Substitutions in a minibinder against cytidine deaminase

The target is cytidine deaminase from Carnivora.

Target sequence: GRDMAHERPAAALEPELVQRLLLSCREAKKSAYCPYSHFPVGAAILTRDGRIFSGCNIENVCYPLGVCAERTAIQKAISEGHREFRAIAISSDLQDDFISPCGACRQVMREFGTNWAVYMTKPDGTYVVRTVQELLPAPFGSIGWQKV

Starting binder: GNYRRYQIYQMFKEFLLQKMAAGEIDISEEQMRRYIDSQGLSESMRRDAKEIWREKLPVYQEWRRRNQ

Predicted starting complex, target first:
Amino acid sequence: GRDMAHERPAAALEPELVQRLLLSCREAKKSAYCPYSHFPVGAAILTRDGRIFSGCNIENVCYPLGVCAERTAIQKAISEGHREFRAIAISSDLQDDFISPCGACRQVMREFGTNWAVYMTKPDGTYVVRTVQELLPAPFGSIGWQKV
Amino acid sequence: GNYRRYQIYQMFKEFLLQKMAAGEIDISEEQMRRYIDSQGLSESMRRDAKEIWREKLPVYQEWRRRNQ
């Protein structure tokens, strides 16, 4: 039942962990392979047990084969046996808005839960936070979809 | 700038991923143009996207044909 139901909010990260996550995604950006977009992106994901895995965008001449920074970080964490995440942070050189994940990356994030945090950052160190659910309320394969 | 280029790159990637998921092998320039026009882009962005994609689409089509 839902007689005391309310959505459990995404747990706030400890300030020190936020700073480590922000630093990790900024550092990962430096490794980007982006000859087609010239737009380096970094990401860092925090697992439930406190590990941080980072990744960068890795583009390909066949664009669909390219991997976003977010997916690189997720793939590394999964490959190490981690499937529960508390947060992911994303860094880019975009100065005048908070970088947000593309639709494909939102779908990949949703595969691993709805109630974990996405930190969308600016180079000046500011950020906004949204849950995966907030970024993709109607994912591919959602039970709530009408089959028409 | 670089963000504009990134947006065009990401948009092409999304378009092709959708076509691959649908099992579509042959993608026409008309399908490409319709997708670009549906994205609510400025005129300059639409022009840039169409120019870049026209160059890249044949490369993708050849790769798909050889790998089916």

All structures and binding outcomes here are computed predictions, and none has been measured experimentally.

The first mutant changes binder tryptophan 63 to valine, in helix 3, where the indole rests against target Cys62 and Leu65. Predicted affinity is about the same, and the starting design remains the current lead. Valine reaches only target Val61, suggesting that the large ring's contacts are dispensable.

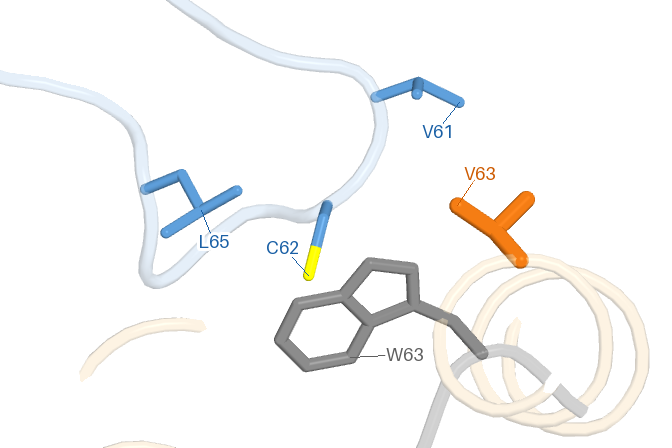
Tryptophan 63 to valine beside target Val61, Cys62 and Leu65, with the old side chain gray, the new one orange and the target's residues blue. Here and below, any dashes link polar atoms that lie close in one sampled model; some don't hold up in repeat predictions, and the text doesn't count them.

Next, binder phenylalanine 12, which lies against target Tyr63 from helix 1, goes to aspartate. The mutant is inferior by the score and is dropped. It has no reliable modelled placement, but a small charged group is probably a poor partner for an aromatic ring.

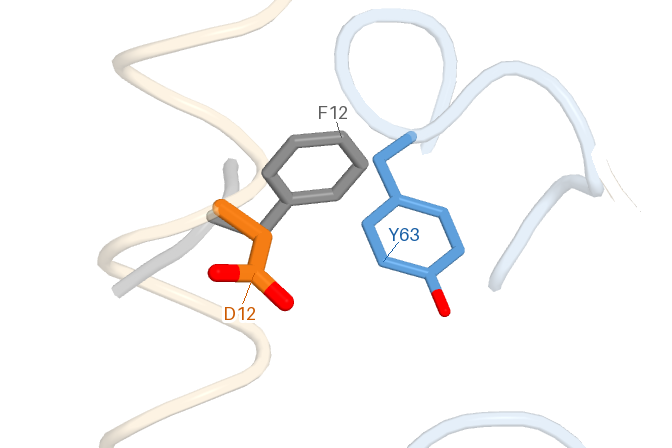
Phenylalanine 12 to aspartate, with target Tyr63.

Four binder substitutions come together: tyrosine 3 to phenylalanine, glutamine 10 to histidine, methionine 45 to phenylalanine and lysine 56 to phenylalanine. On the target, Tyr3 touches Phe39 and Leu94, Gln10 grazes Cys68 and Cys102, and Lys56 meets Tyr63; Met45 has no lasting partner. Predicted affinity rises, and all four enter the current lead. Binder Phe3 adds target Ile99 and Phe56 adds target Tyr36, while positions 10 and 45 engage no more than before. Binder Arg5 also gains a hydrogen bond to the target's Tyr36 backbone. Fuller hydrophobic packing may be responsible, though no single substitution can be credited.

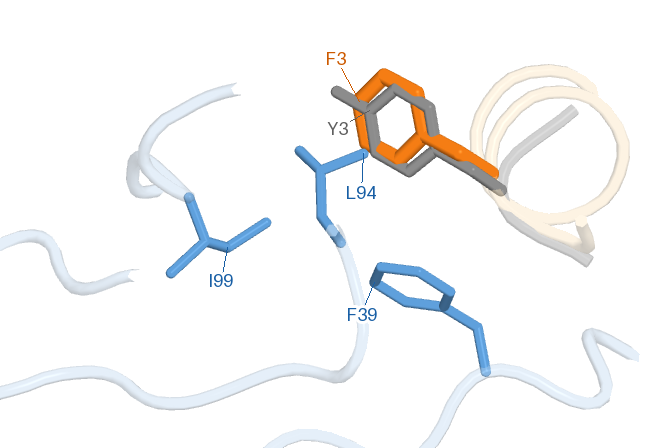
Tyrosine 3 to phenylalanine, with target Phe39, Leu94 and Ile99.

Binder tyrosine 9 to asparagine alters a helix 1 residue nestled among target Tyr36, Ser37, Glu59 and Tyr63. The mutant comes out far behind in the prediction, with no trustworthy docked position. Asparagine is probably too short to fill the space the ring occupies.

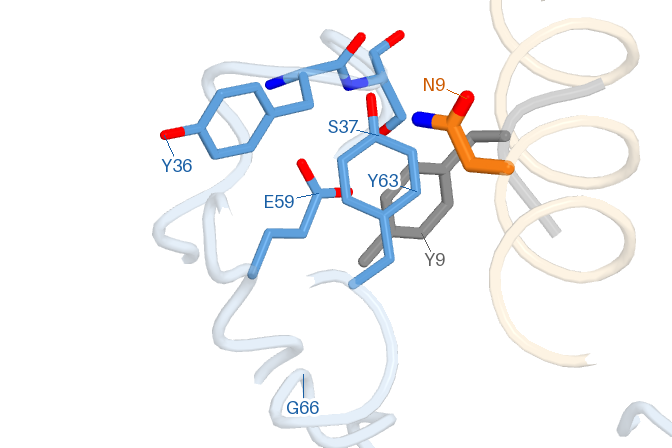
Tyrosine 9 to asparagine, with target Tyr36, Ser37, Glu59, Tyr63 and Gly66.

Binder arginine 5 goes to tryptophan. Near the start of helix 1, the arginine hydrogen-bonds to the backbone of target Tyr36 and lies along Ser37 and His38. Predicted affinity falls, so arginine stays. Tryptophan keeps those contacts and adds a bond to the target's Ser37 backbone, but binder Asn2 loses its hold on target His38. The rigid ring may fit this loop only at its neighbour's expense.

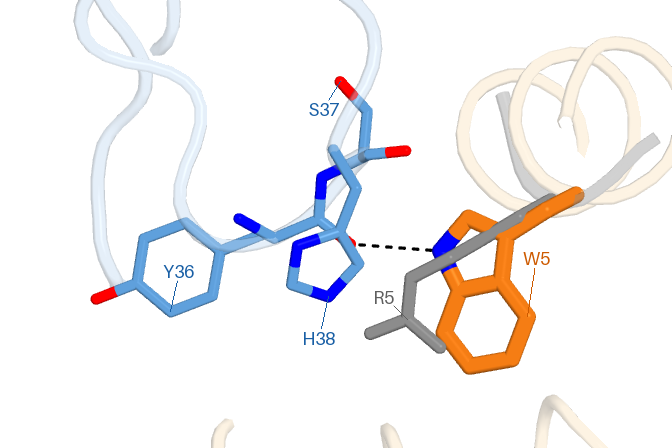
Arginine 5 to tryptophan, with target Tyr36, Ser37 and His38.

Binder phenylalanine 12, the partner of target Tyr63, now changes to isoleucine. This mutant is inferior to the current lead by the score. Isoleucine still touches Tyr63, but binder Leu16 loses that ring, and binder Phe56 and Tyr60 part from target Tyr36 and Cys62, respectively. Hydrophobicity alone seems insufficient, and the flat ring may help seat the surrounding residues.

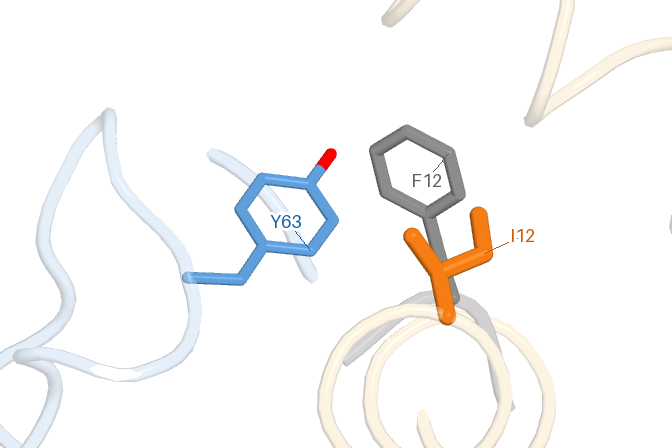
Phenylalanine 12 to isoleucine, with target Tyr63.

The next substitution is binder arginine 5 to leucine, at the contact with the target's Tyr36–His38 loop. Predicted affinity falls sharply, and the model cannot place the binder with confidence. Leucine's side chain cannot donate a hydrogen bond, as both arginine and tryptophan can, which may explain the larger loss.

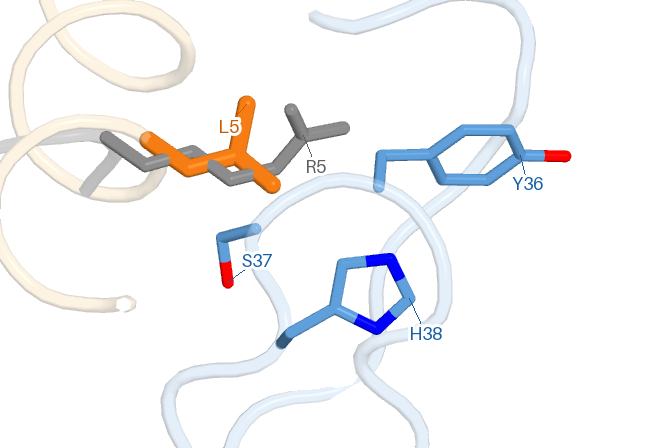
Arginine 5 to leucine, with target Tyr36, Ser37 and His38.

One mutant combines binder histidine 10 to phenylalanine, lysine 13 to serine, leucine 16 to glutamine and phenylalanine 56 to proline. His10 brushes target Cys68 and Cys102, and the other three all touch target Tyr63. Lys13 also bonds to the target's Gly66 backbone, near the like charge of Arg71, while Leu16 meets target Pro64 and Phe56 target Tyr36. The mutant is far inferior by the score, and its binding position is uncertain. Thinner packing around Tyr63 and a proline in helix 3 are plausible causes that cannot be separated.

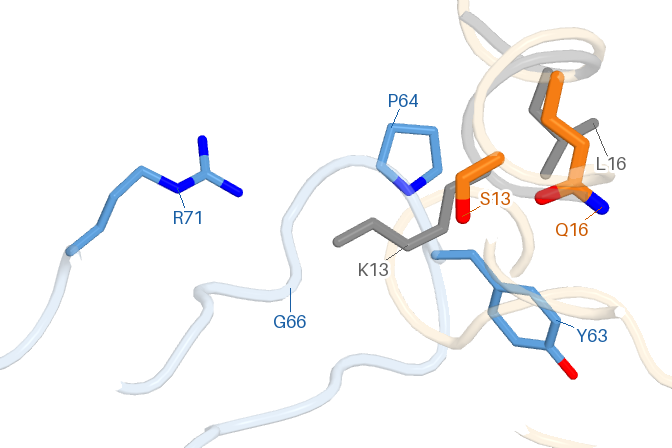
Lysine 13 to serine and leucine 16 to glutamine, overlaid on the earlier design's pose, with target Tyr63, Pro64, Gly66 and Arg71.

Binder valine 59, in helix 3, only skims target Tyr36, Val61 and Tyr63, and is changed to tyrosine. The mutant comes out behind in the prediction. The ring settles on Val61, but binder Phe56 loses target Tyr36 and binder Tyr60 loses target Cys62. The added bulk probably nudges the helix out of place.

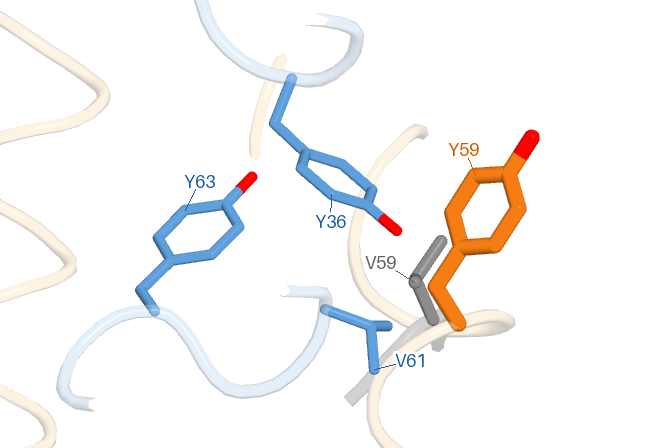
Valine 59 to tyrosine, with target Tyr36, Val61 and Tyr63.

Binder lysine 19 to methionine affects a helix 1 position with no persistent target contact. The mutant is superior by the score and becomes the current lead. Methionine finds no target partner either, and binder Met20 slips off target Pro64, so the contacts do not explain the gain.

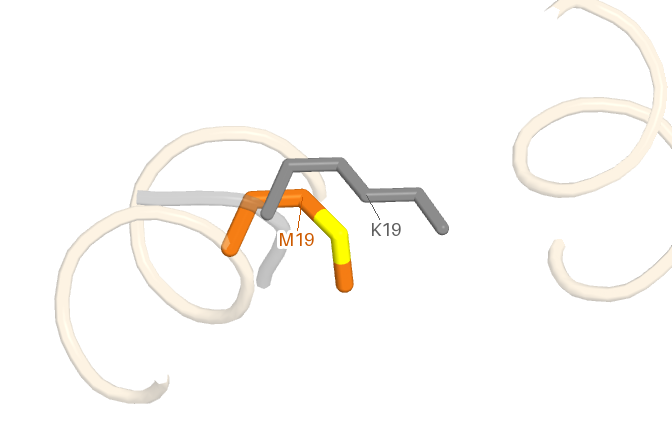
Lysine 19 to methionine, with no target residue near enough to draw.

Binder phenylalanine 56, which lies against target Tyr36 and Tyr63, goes to glutamate. Predicted affinity falls steeply, and phenylalanine is kept. Glutamate scarcely reaches either ring, and binder Tyr60 loses its contact with Tyr63. A carboxylate likely suits this aromatic patch poorly, offering less nonpolar surface than phenylalanine or the original lysine.

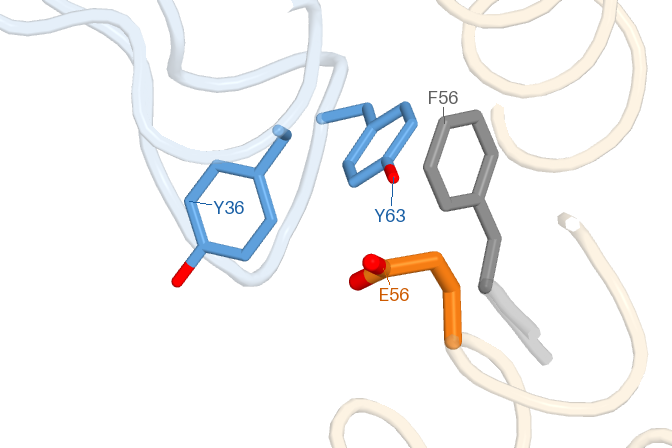
Phenylalanine 56 to glutamate, with target Tyr36 and Tyr63.

Binder tryptophan 53 to phenylalanine changes a helix 3 residue that has no regular contact with the target. This mutant comes out ahead in the prediction and takes over as the current lead. Phenylalanine also stays off the target, so the interface offers no explanation; packing within the binder is one possibility.

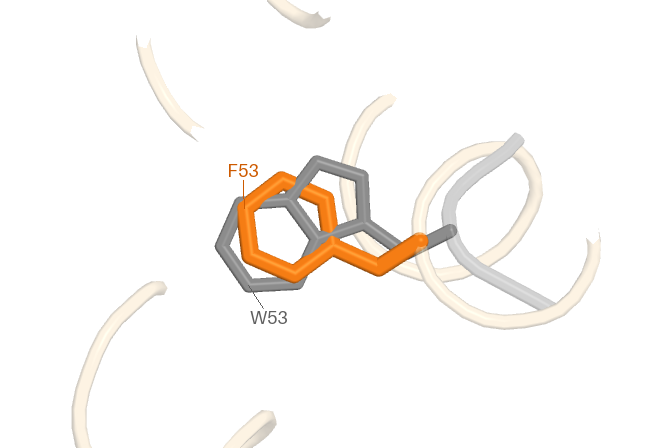
Tryptophan 53 to phenylalanine, with no target residue within drawing range.

Another mutant carries binder arginine 5 to alanine, methionine 11 to phenylalanine, phenylalanine 12 to methionine and phenylalanine 45 to glutamine. Arg5 holds the target's Tyr36–His38 loop and Phe12 meets target Tyr63; the other two lack stable target contacts. It is far inferior by the score, with no dependable placement. Positions 5 and 12 are suspects given their single mutants, but neither is isolated here.

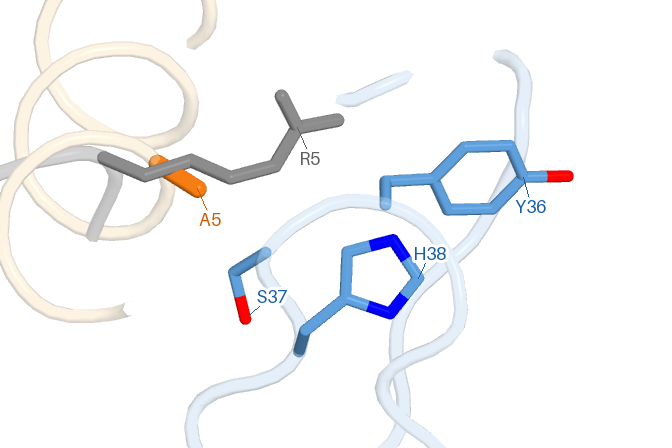
Arginine 5 to alanine, with target Tyr36, Ser37 and His38.

Binder leucine 17, in helix 1 against target Pro64, becomes asparagine. Predicted affinity is essentially unchanged, and the current lead keeps leucine. Asparagine also touches Pro64, so this contact apparently does not require a hydrophobic side chain.

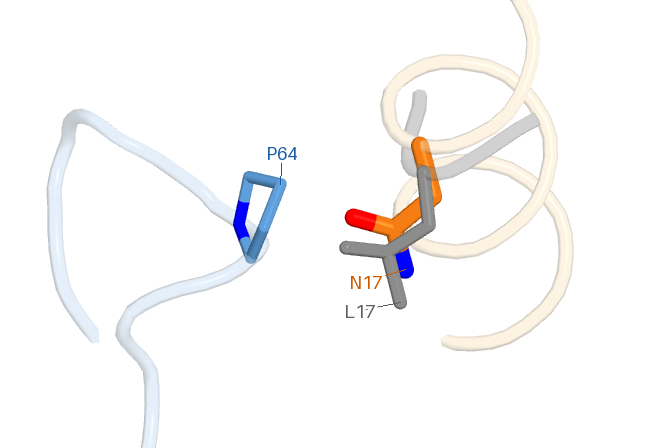
Leucine 17 to asparagine, with target Pro64.

Binder arginine 5 to glycine removes the side chain that runs along target Tyr36, Ser37 and His38. The mutant comes out far behind in the prediction. Glycine makes no lasting contact, binder Asn2 lets go of target His38, and binder Tyr60 leaves target Tyr63. The loop probably needs a long hydrogen-bond donor, and glycine may also loosen the helix.

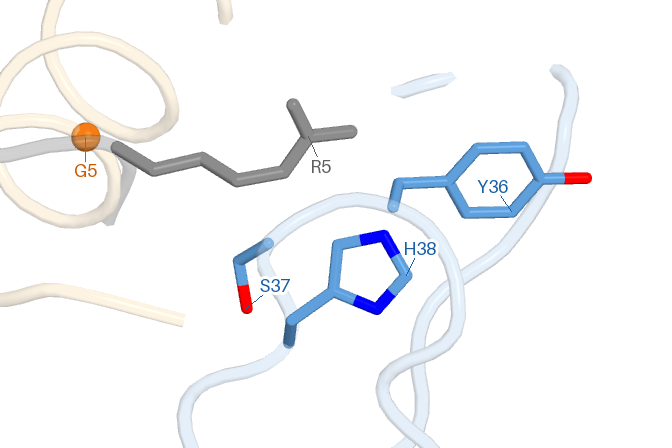
Arginine 5 to glycine, with target Tyr36, Ser37 and His38.

The next mutant joins binder methionine 11 to tryptophan, methionine 20 to asparagine, phenylalanine 45 to serine and phenylalanine 56 to leucine. In the current lead, Met20 touches target Pro64 and Phe56 target Tyr36 and Tyr63, while Met11 and Phe45 have no consistent target partner. Predicted affinity falls a long way, and the mutant is dropped. Binder Trp11 reaches target Trp145, and Leu56 keeps both target tyrosines, adding a hydrogen bond from its backbone to Tyr63. Asn20 loses Pro64, and Ser45 stays off the target. New contacts evidently do not guarantee a better prediction, and the cause remains unresolved.

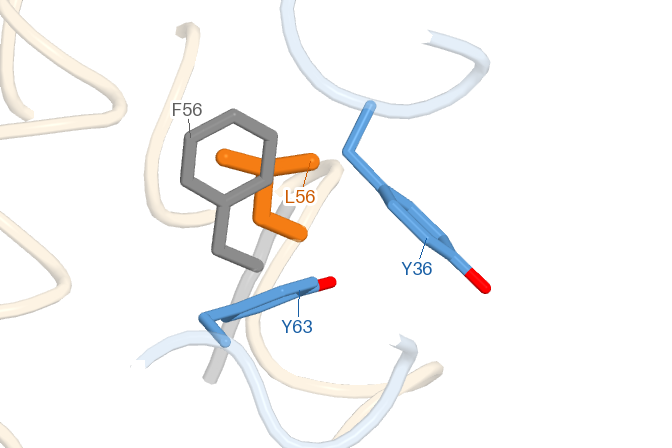
Phenylalanine 56 to leucine, with target Tyr36 and Tyr63.

The best design overall is the lead obtained with tryptophan 53 to phenylalanine. It carries Phe3, His10, Met19, Phe45, Phe53 and Phe56, is far superior to the start by the score, and has a confidently predicted interface.

Final binder: GNFRRYQIYHMFKEFLLQMMAAGEIDISEEQMRRYIDSQGLSESFRRDAKEIFREFLPVYQEWRRRNQ

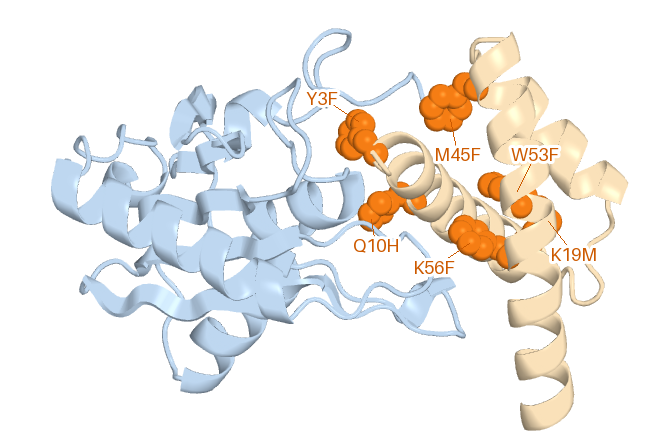
The final complex, with the target pale blue, the binder pale orange and side chains that differ from the start as orange spheres.

The predictions favor a binder that surrounds target Tyr63 and grips the target's Tyr36–His38 loop. On the binder, that means tyrosine at 9, an aromatic ring at 12, and arginine at 5 to bond with the loop's backbone beside Asn2. Phenylalanine suits position 56, between the two target tyrosines, and position 3, against target Phe39 and Leu94, although both arrived in a group. Binder Lys13, Leu16 and Tyr60 complete the packing around target Tyr63. Positions 17 and 63 tolerate the smaller or more polar residues tried, while Met19 and Phe53 are favored without steady target contact. The predictions argue against acidic residues at 12 or 56, a small side chain at 9, any of the tested replacements for Arg5, and a bulky ring at 59.